Biochemist: The target is a polymerase nucleotidyl transferase domain-containing protein from Thermoprotei.

Target sequence: MGETTAEESWHRIVERVASKLAEALEVEAIIVFGSWARSGGGEWSDVDILVISDNVEDIDILERFKLTAEYRSLGADIFVYTFKELANMLEKGNPLAISALVEGVPVRNSERVKKLAEKAKKRYIRKRRVWIDLYRVKLDNST

Starting binder: MADDEILERILEILKKDPKEGKKLLYAFPGPDPEEWEEVMEAMDDLEELMEKVERFAEEYRRRRRQ

Co-folded model of the target and the binder:
Amino acid sequence: MGETTAEESWHRIVERVASKLAEALEVEAIIVFGSWARSGGGEWSDVDILVISDNVEDIDILERFKLTAEYRSLGADIFVYTFKELANMLEKGNPLAISALVEGVPVRNSERVKKLAEKAKKRYIRKRRVWIDLYRVKLDNST
Amino acid sequence: MADDEILERILEILKKDPKEGKKLLYAFPGPDPEEWEEVMEAMDDLEELMEKVERFAEEYRRRRRQ
């Protein structure tokens, strides 16, 4: 297995990010995934990282984005949510949540995030640039 | 901060730094499924995207006031 070029590089980035975030947050899960931007053009950062921490409940999304922007010098776009936010985003069909849970690579995980990813994989399938909700496709297909 | 206020700030960022604004919009958990379809369809067209974000901010503001 290649150890240094693509795969090893983003592992090092993830570990640096995890270390820095752990100074301020209790990190429950870290999932590396691709974003919609990779399917559309690829001028974004090299690594998309979902971080789950209930400690951000009182920090609004704009402030979280500002706090994580400093890690872009490490080559990472970081998206931080509570577990409840992630679960709600998945139910709403949010493409970030679906991409991370269906296609993401967990480098730290919890039982409840693992179970949520299992649900996501049963419910959603990628068709080109969009996610198809299999629960709705069954209702919409006339047979 | 209210969802309409967040969307207005995202719109301001889109105007100055489209790449950063798109990332923030992608990270915004508010849209329902139909709104997400519209956003995803417009991601490759900044003018169209900004139009949709502005419309959503206006709609959310109206709902909050009434």
């Amino acid at each position: 297995m290649g150890e240094t070029t693509a795969e090893e590089s983003w592992h090092r980035i993830v570990e640096r990010v995890a270390s820095k975030l752990a100074e301020a947050l209790e990190v429950e899960a870290i999932i590396v995934f691709g974003s919609w931007a990779r399917s559309g053009g690829g001028e974004w950062s090299d690594v998309d990282i979902l971080v789950i921490s209930d400690n951000v409940e009182d920090i609004d999304i704009l402030e979280r984005f500002k706090l994580t922007a400093e890690y872009r010098s490490l080559g990472a776009d970081i998206f931080v949510y509570t577990f409840k936010e992630l679960a709600n985003m998945l139910e709403k069909g949010n493409p970030l949540a679906i991409s991370a849970l269906v296609e993401g690579v967990p480098v730290r995980n919890s039982e409840r995030v693992k179970k949520l990813a299992e649900k996501a994989k049963k419910r959603y399938i990628r068709k080109r640039r969009v996610w198809i909700d299999l629960y709705r496709v069954k209702l919409d297909n006339s047979t | 901060m209210a969802d309409d206020e967040i969307l207005e700030r995202i719109l301001e960022i889109l105007k100055k730094d489209p790449k950063e604004g798109k990332k923030l919009l992608y990270a915004f958990p508010g849209p329902d499924p139909e709104e997400w379809e519209e956003v995803m369809e417009a991601m490759d067209d900044l003018e169209e995207l900004m139009e949709k974000v502005e419309r959503f901010a206006e709609e959310y503001r109206r709902r909050r006031r009434q």

Structural biologist: All structures and outcomes here are computed predictions, untested by experiment.

Biochemist: What does Arg9→Glu/Pro31→Leu do to the binder?

Structural biologist: It comes out ahead in the prediction and becomes the reference. Position 9, in the first helix, still packs against the target's Leu62, but no longer puts a positive charge near its Lys66, which plausibly helps. Loop position 31 only grazes target Lys92 either way, and binder Gly30 loses its backbone hydrogen bond to that lysine.

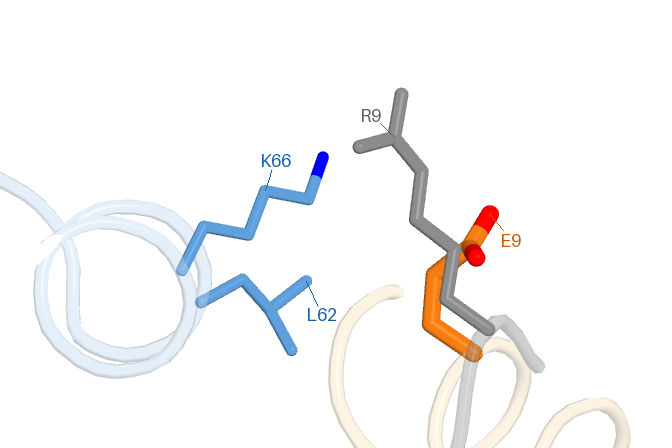
Arg9→Glu near Leu62 and Lys66, with the old side chain gray, the new one orange and target residues blue. Dashes in these pictures mark polar contacts in a single prediction; only those that persist from model to model count as bonds in the text.

Biochemist: And Lys23→Met/Trp36→Ile?

Structural biologist: The modelled interaction gets much weaker, with no reliable placement of the binder. In the reference, Lys23 in the second helix lies against target Phe65 and forms a salt bridge with Asp77, which methionine cannot do. Trp36 in the third helix covers the target's Asn94 and Pro95, and isoleucine offers less surface. Either loss could be responsible.

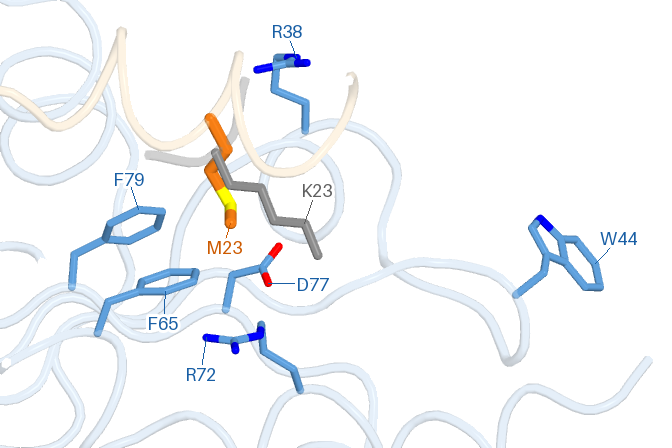
Lys23→Met with target Phe65, Arg72 and Asp77.

Biochemist: How does Tyr26→Glu/Pro33→Gln fare?

Structural biologist: It is computed to be unfavorable. Tyr26, in the second helix, rests on the target's Arg38, Pro95 and Leu96, whereas glutamate only brushes Asn94 and Leu96. A charge probably suits that largely nonpolar patch poorly. In the third helix, Gln33 trades proline's packing on target Lys92 for glancing contacts.

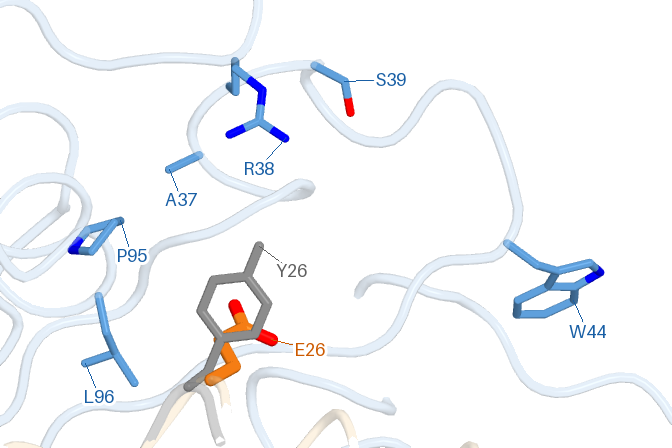
Tyr26→Glu with target Arg38, Pro95 and Leu96.

Biochemist: What about Lys23→Asn/Tyr26→Asp/Met40→Leu?

Structural biologist: That is expected to reduce affinity sharply, and no dependable binding geometry emerges. The binder gives up both the charge that pairs with target Asp77 and the ring that covers Pro95 and Leu96. Its Met40, in the third helix, had only marginal contacts, so I suspect the other replacements more.

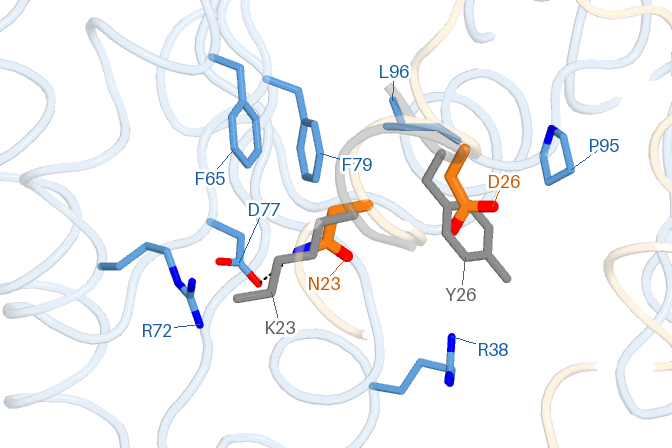
Tyr26→Asp and Lys23→Asn with target Phe65, Asp77, Pro95 and Leu96.

Biochemist: And Pro29→Met/Asp32→Glu/Tyr60→Arg?

Structural biologist: The modelled interaction gets stronger, making this the reference, though the contacts don't explain why. In the loop, Pro29 lay against target Met89, while methionine just skims Asn94. Glu32 has no lasting partner, nor does position 60 in the fourth helix. Binder Ala27 gains packing on target Ile61, but binder Phe28 loses a backbone hydrogen bond to Asn94.

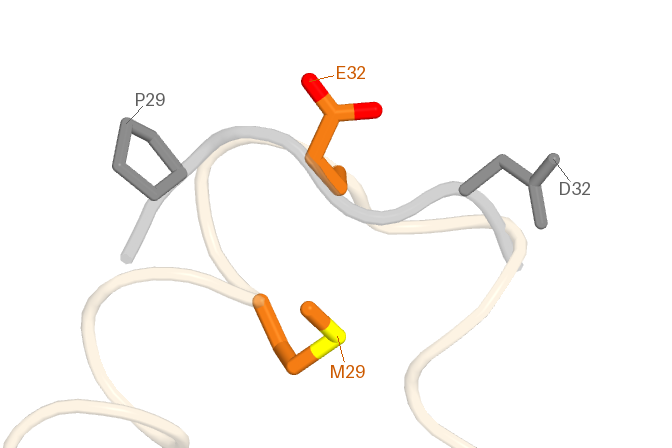
Pro29→Met and Asp32→Glu, with the old binder laid onto the new pose and no target residue close enough to draw.

Biochemist: What happens with Lys23→Glu/Trp36→Ile?

Structural biologist: It falls far behind in the prediction, without a trustworthy pose. Glutamate would put a negative charge beside target Asp77, turning attraction into likely repulsion. The tryptophan's cover of target Asn94 and Pro95 goes too, so the blame can't be divided.

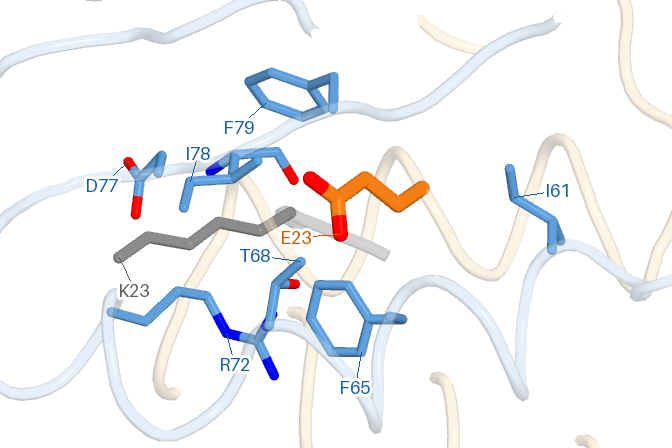
Lys23→Glu laid onto the earlier design's pose, with target Phe65, Arg72 and Asp77.

Biochemist: What comes of Leu24→Ile/Phe28→Tyr?

Structural biologist: Affinity is expected to drop. Leu24, in the second helix, spans the target's Ile61, Leu62 and Phe65, while isoleucine reaches only Phe65. Binder Glu20 and Lys23 also stop packing on that ring. Loop position 28 keeps its contact with target Ile61, so isoleucine's different branching seems the likelier cause.

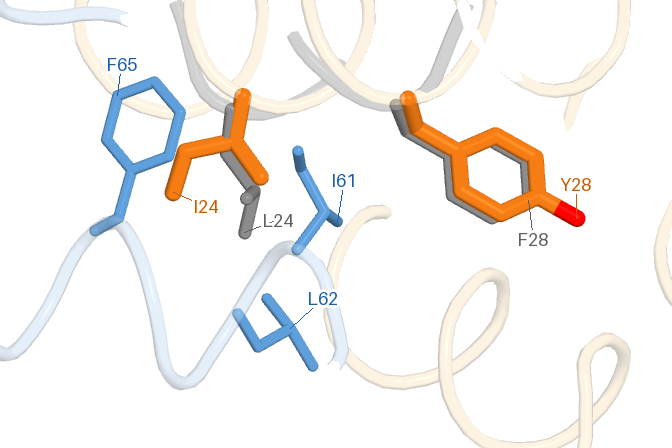
Leu24→Ile and Phe28→Tyr with target Ile61, Leu62 and Phe65.

Biochemist: And Ala27→Leu/Glu34→Asp?

Structural biologist: This design comes out behind in the prediction, despite broader contact. At the end of the second helix, leucine keeps alanine's packing on target Ile61 and Phe79 and its backbone hydrogen bond to Tyr81, and adds packing on Phe65 and Tyr81. Position 34 has no steady partner either way. Crowding, or aspartate's poorer fit in the third helix, might be responsible.

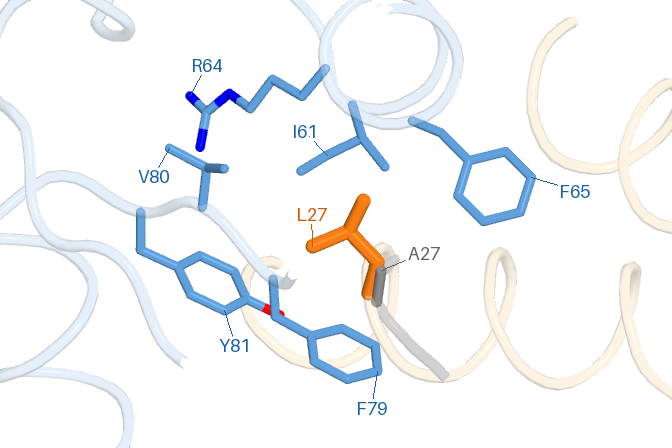
Ala27→Leu with target Ile61, Phe65, Phe79 and Tyr81.

Biochemist: What does Met1→Pro/Pro33→Arg do?

Structural biologist: It is expected to enhance affinity and becomes the reference. Where proline simply leaned on target Lys92, Arg33 also forms a salt bridge with Asp133 and hydrogen bonds to Tyr124 and the backbones of Glu91 and Lys92. This network probably outweighs repulsion from the target's nearby Arg123 and Arg136. At the terminus, Pro1 rests on target Asp60, giving up methionine's backbone hydrogen bond there and its contact with Leu62. Binder Phe28 regains its bond to Asn94.

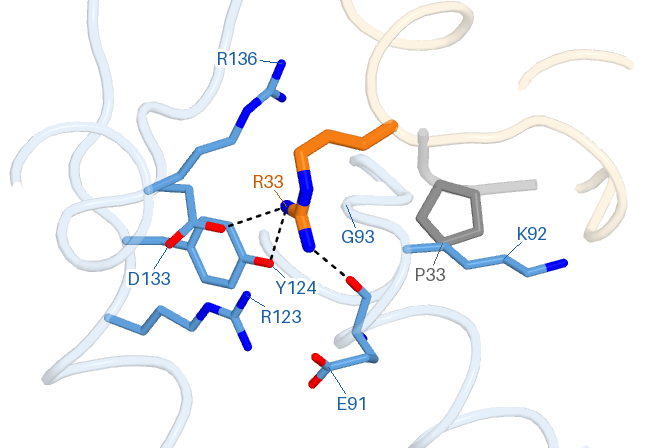
Pro33→Arg with target Glu91, Lys92, Tyr124, Asp133 and Arg136, the old binder laid onto the new pose.

Biochemist: How about Glu9→Asp/Leu31→Met?

Structural biologist: The pair is computed to be unfavorable, with little in the contacts to show why. Position 9 still meets target Leu62 and position 31 still grazes Lys92, although binder Pro1 leaves Asp60. Aspartate may support the first helix less well than glutamate.

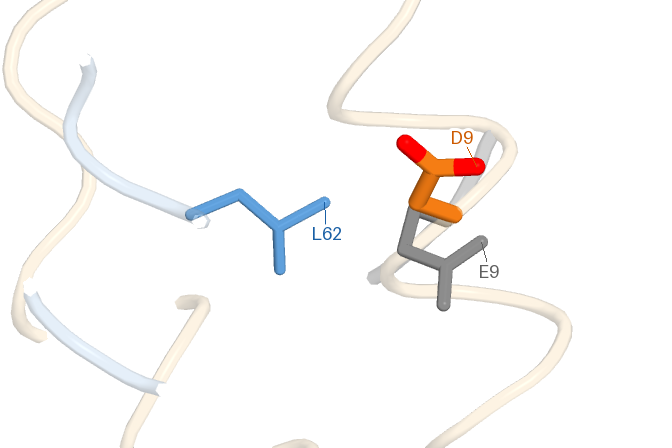
Glu9→Asp with target Leu62.

Biochemist: And Tyr26→Asn/Glu37→Val?

Structural biologist: The modelled interaction weakens greatly, and the binder shifts. In the reference, Tyr26 hydrogen-bonds to target Ser35 and covers Pro95 and Leu96; the smaller asparagine makes only fleeting contacts. Valine removes the salt bridge from Glu37, in the third helix, to target Arg136. Both losses probably matter.

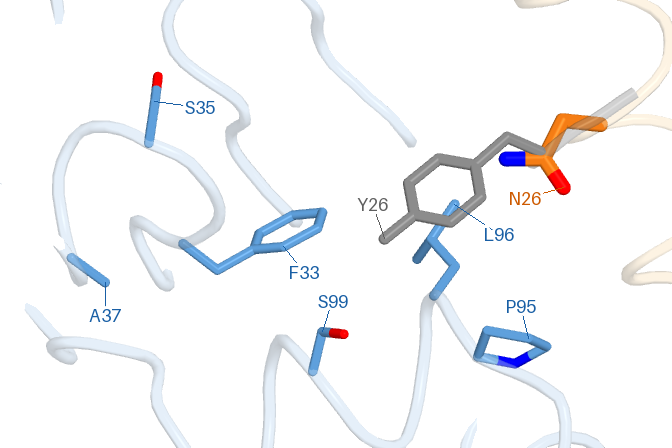
Tyr26→Asn with target Ser35, Pro95 and Leu96.

Biochemist: What about Lys23→Ser/Glu34→Met?

Structural biologist: A large loss of affinity is predicted, with a displaced binder. Lys23 bridges the target's Asp46 and Asp77 in the reference. Serine still touches Phe65 and hydrogen-bonds to Asp77, but cannot balance those charges. Binder Glu34 only brushed target Arg136, so losing the lysine looks more important.

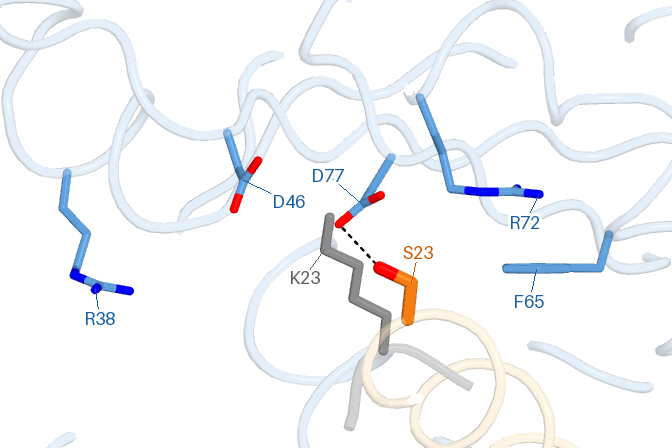
Lys23→Ser with target Asp46, Phe65 and Asp77.

Biochemist: How does Glu37→Lys/Met40→Leu/Asp44→Asn fare?

Structural biologist: It is computed to be strongly unfavorable. The binder loses salt bridges from Glu37 to target Arg136 and from loop residue Asp44 to Arg129. Leu40 also scarcely reaches target Pro95, on which methionine sits in the reference. This basic stretch of the target seems to prefer acidic partners.

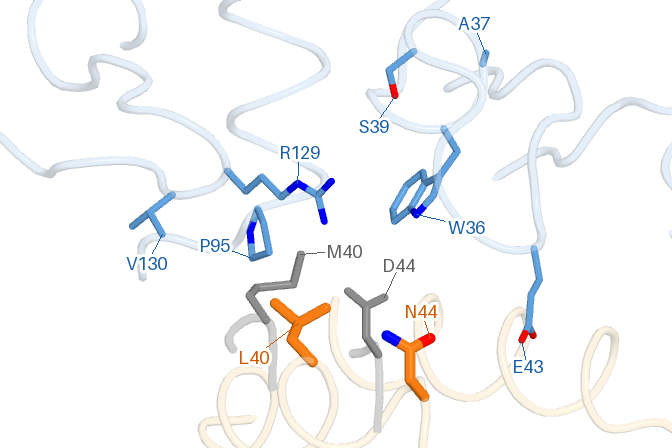
Met40→Leu and Asp44→Asn with target Pro95 and Arg129.

Biochemist: And Phe28→Trp/Glu37→Asp?

Structural biologist: It lands far behind in the prediction, in a shifted pose. Asp37 keeps the charge but loses target Arg136, perhaps because it is too short. Trp28 lies against target Ile61 and lacks phenylalanine's backbone bond to Asn94, while binder Ile6 leaves Ile61 and Leu62.

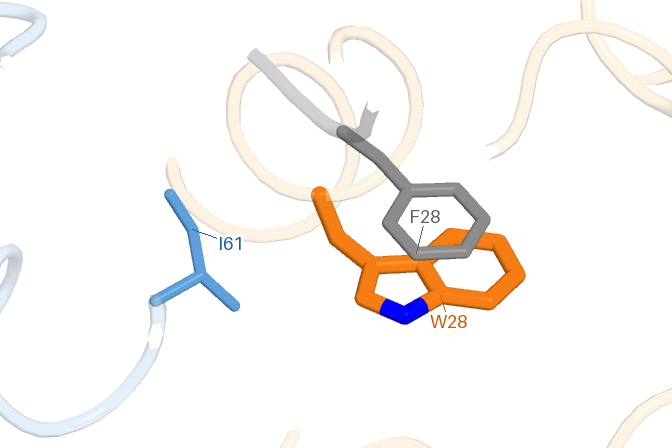
Phe28→Trp with target Ile61.

Biochemist: What does Glu20→Ala/Glu32→Asp do?

Structural biologist: The modelled interaction gets weaker. Glu20, in the second helix, packs against target Phe65 and pairs with Arg72; alanine merely skims Phe65. Glu32 forms a salt bridge with target Lys92 in the reference, which aspartate does not keep. Reach, as well as charge, appears to count.

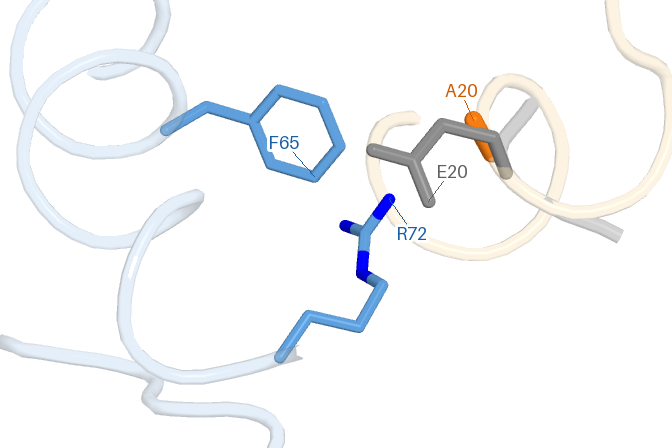
Glu20→Ala with target Phe65 and Arg72.

Biochemist: And Glu9→Arg/Glu41→Asp?

Structural biologist: This is expected to reduce affinity greatly. Position 9 still packs on target Leu62, and position 41, in the third helix, has no steady partner before or after. Farther away, binder Glu32 and Arg33 lose bonds to the target's Glu91 and Lys92. Restoring a positive charge at 9 may hurt, but local contacts don't explain so large a drop.

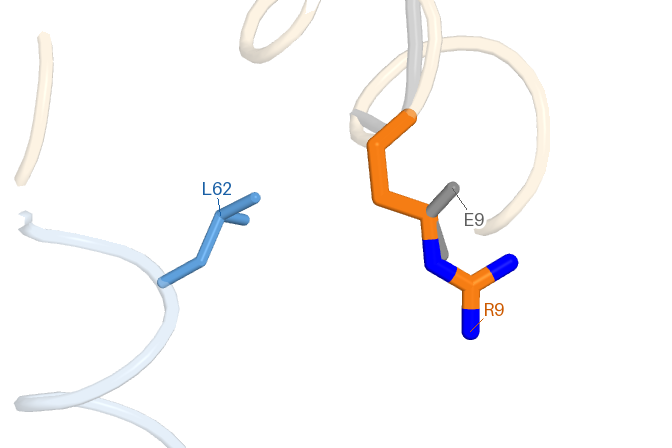
Glu9→Arg with target Leu62, the old binder laid onto the new pose.

Biochemist: Which design is best overall?

Structural biologist: The one combining Met1→Pro/Arg9→Glu/Pro29→Met/Pro31→Leu/Asp32→Glu/Pro33→Arg/Tyr60→Arg. It comes out far ahead of the start in the prediction, with a confidently modelled interface in which its Met29 lies against target Tyr81, Glu85 and Met89.

Its sequence: PADDEILEEILEILKKDPKEGKKLLYAFMGLEREEWEEVMEAMDDLEELMEKVERFAEERRRRRRQ

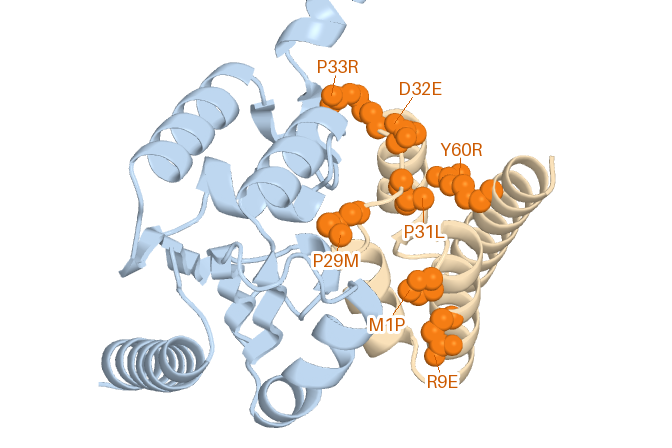
The whole final complex, target pale blue and binder pale orange, with side chains that differ from the start as orange spheres.

Biochemist: So what does this target want from a binder?

Structural biologist: The predictions favor nonpolar packing flanked by matched charges, though no replacement was isolated. Binder Ile6 and Leu24 cover the target's Ile61, Leu62 and Phe65 patch, and a small Ala27 sits on Phe79. The aromatic Tyr26 and Trp36, with Met40, surround target Pro95.

Positive side chains are favored at binder position 23, facing Asp46 and Asp77, and at 33, facing Asp133. Glutamates at 20, 32 and 37 reach the target's Arg72, Lys92 and Arg136, and binder Asp44 meets Arg129. Glutamate is also preferred at 9.

The predictions argue against removing the binder's Lys23, shrinking its aromatic residues, enlarging Ala27, putting arginine at 9, or shortening its salt-bridging glutamates to aspartate.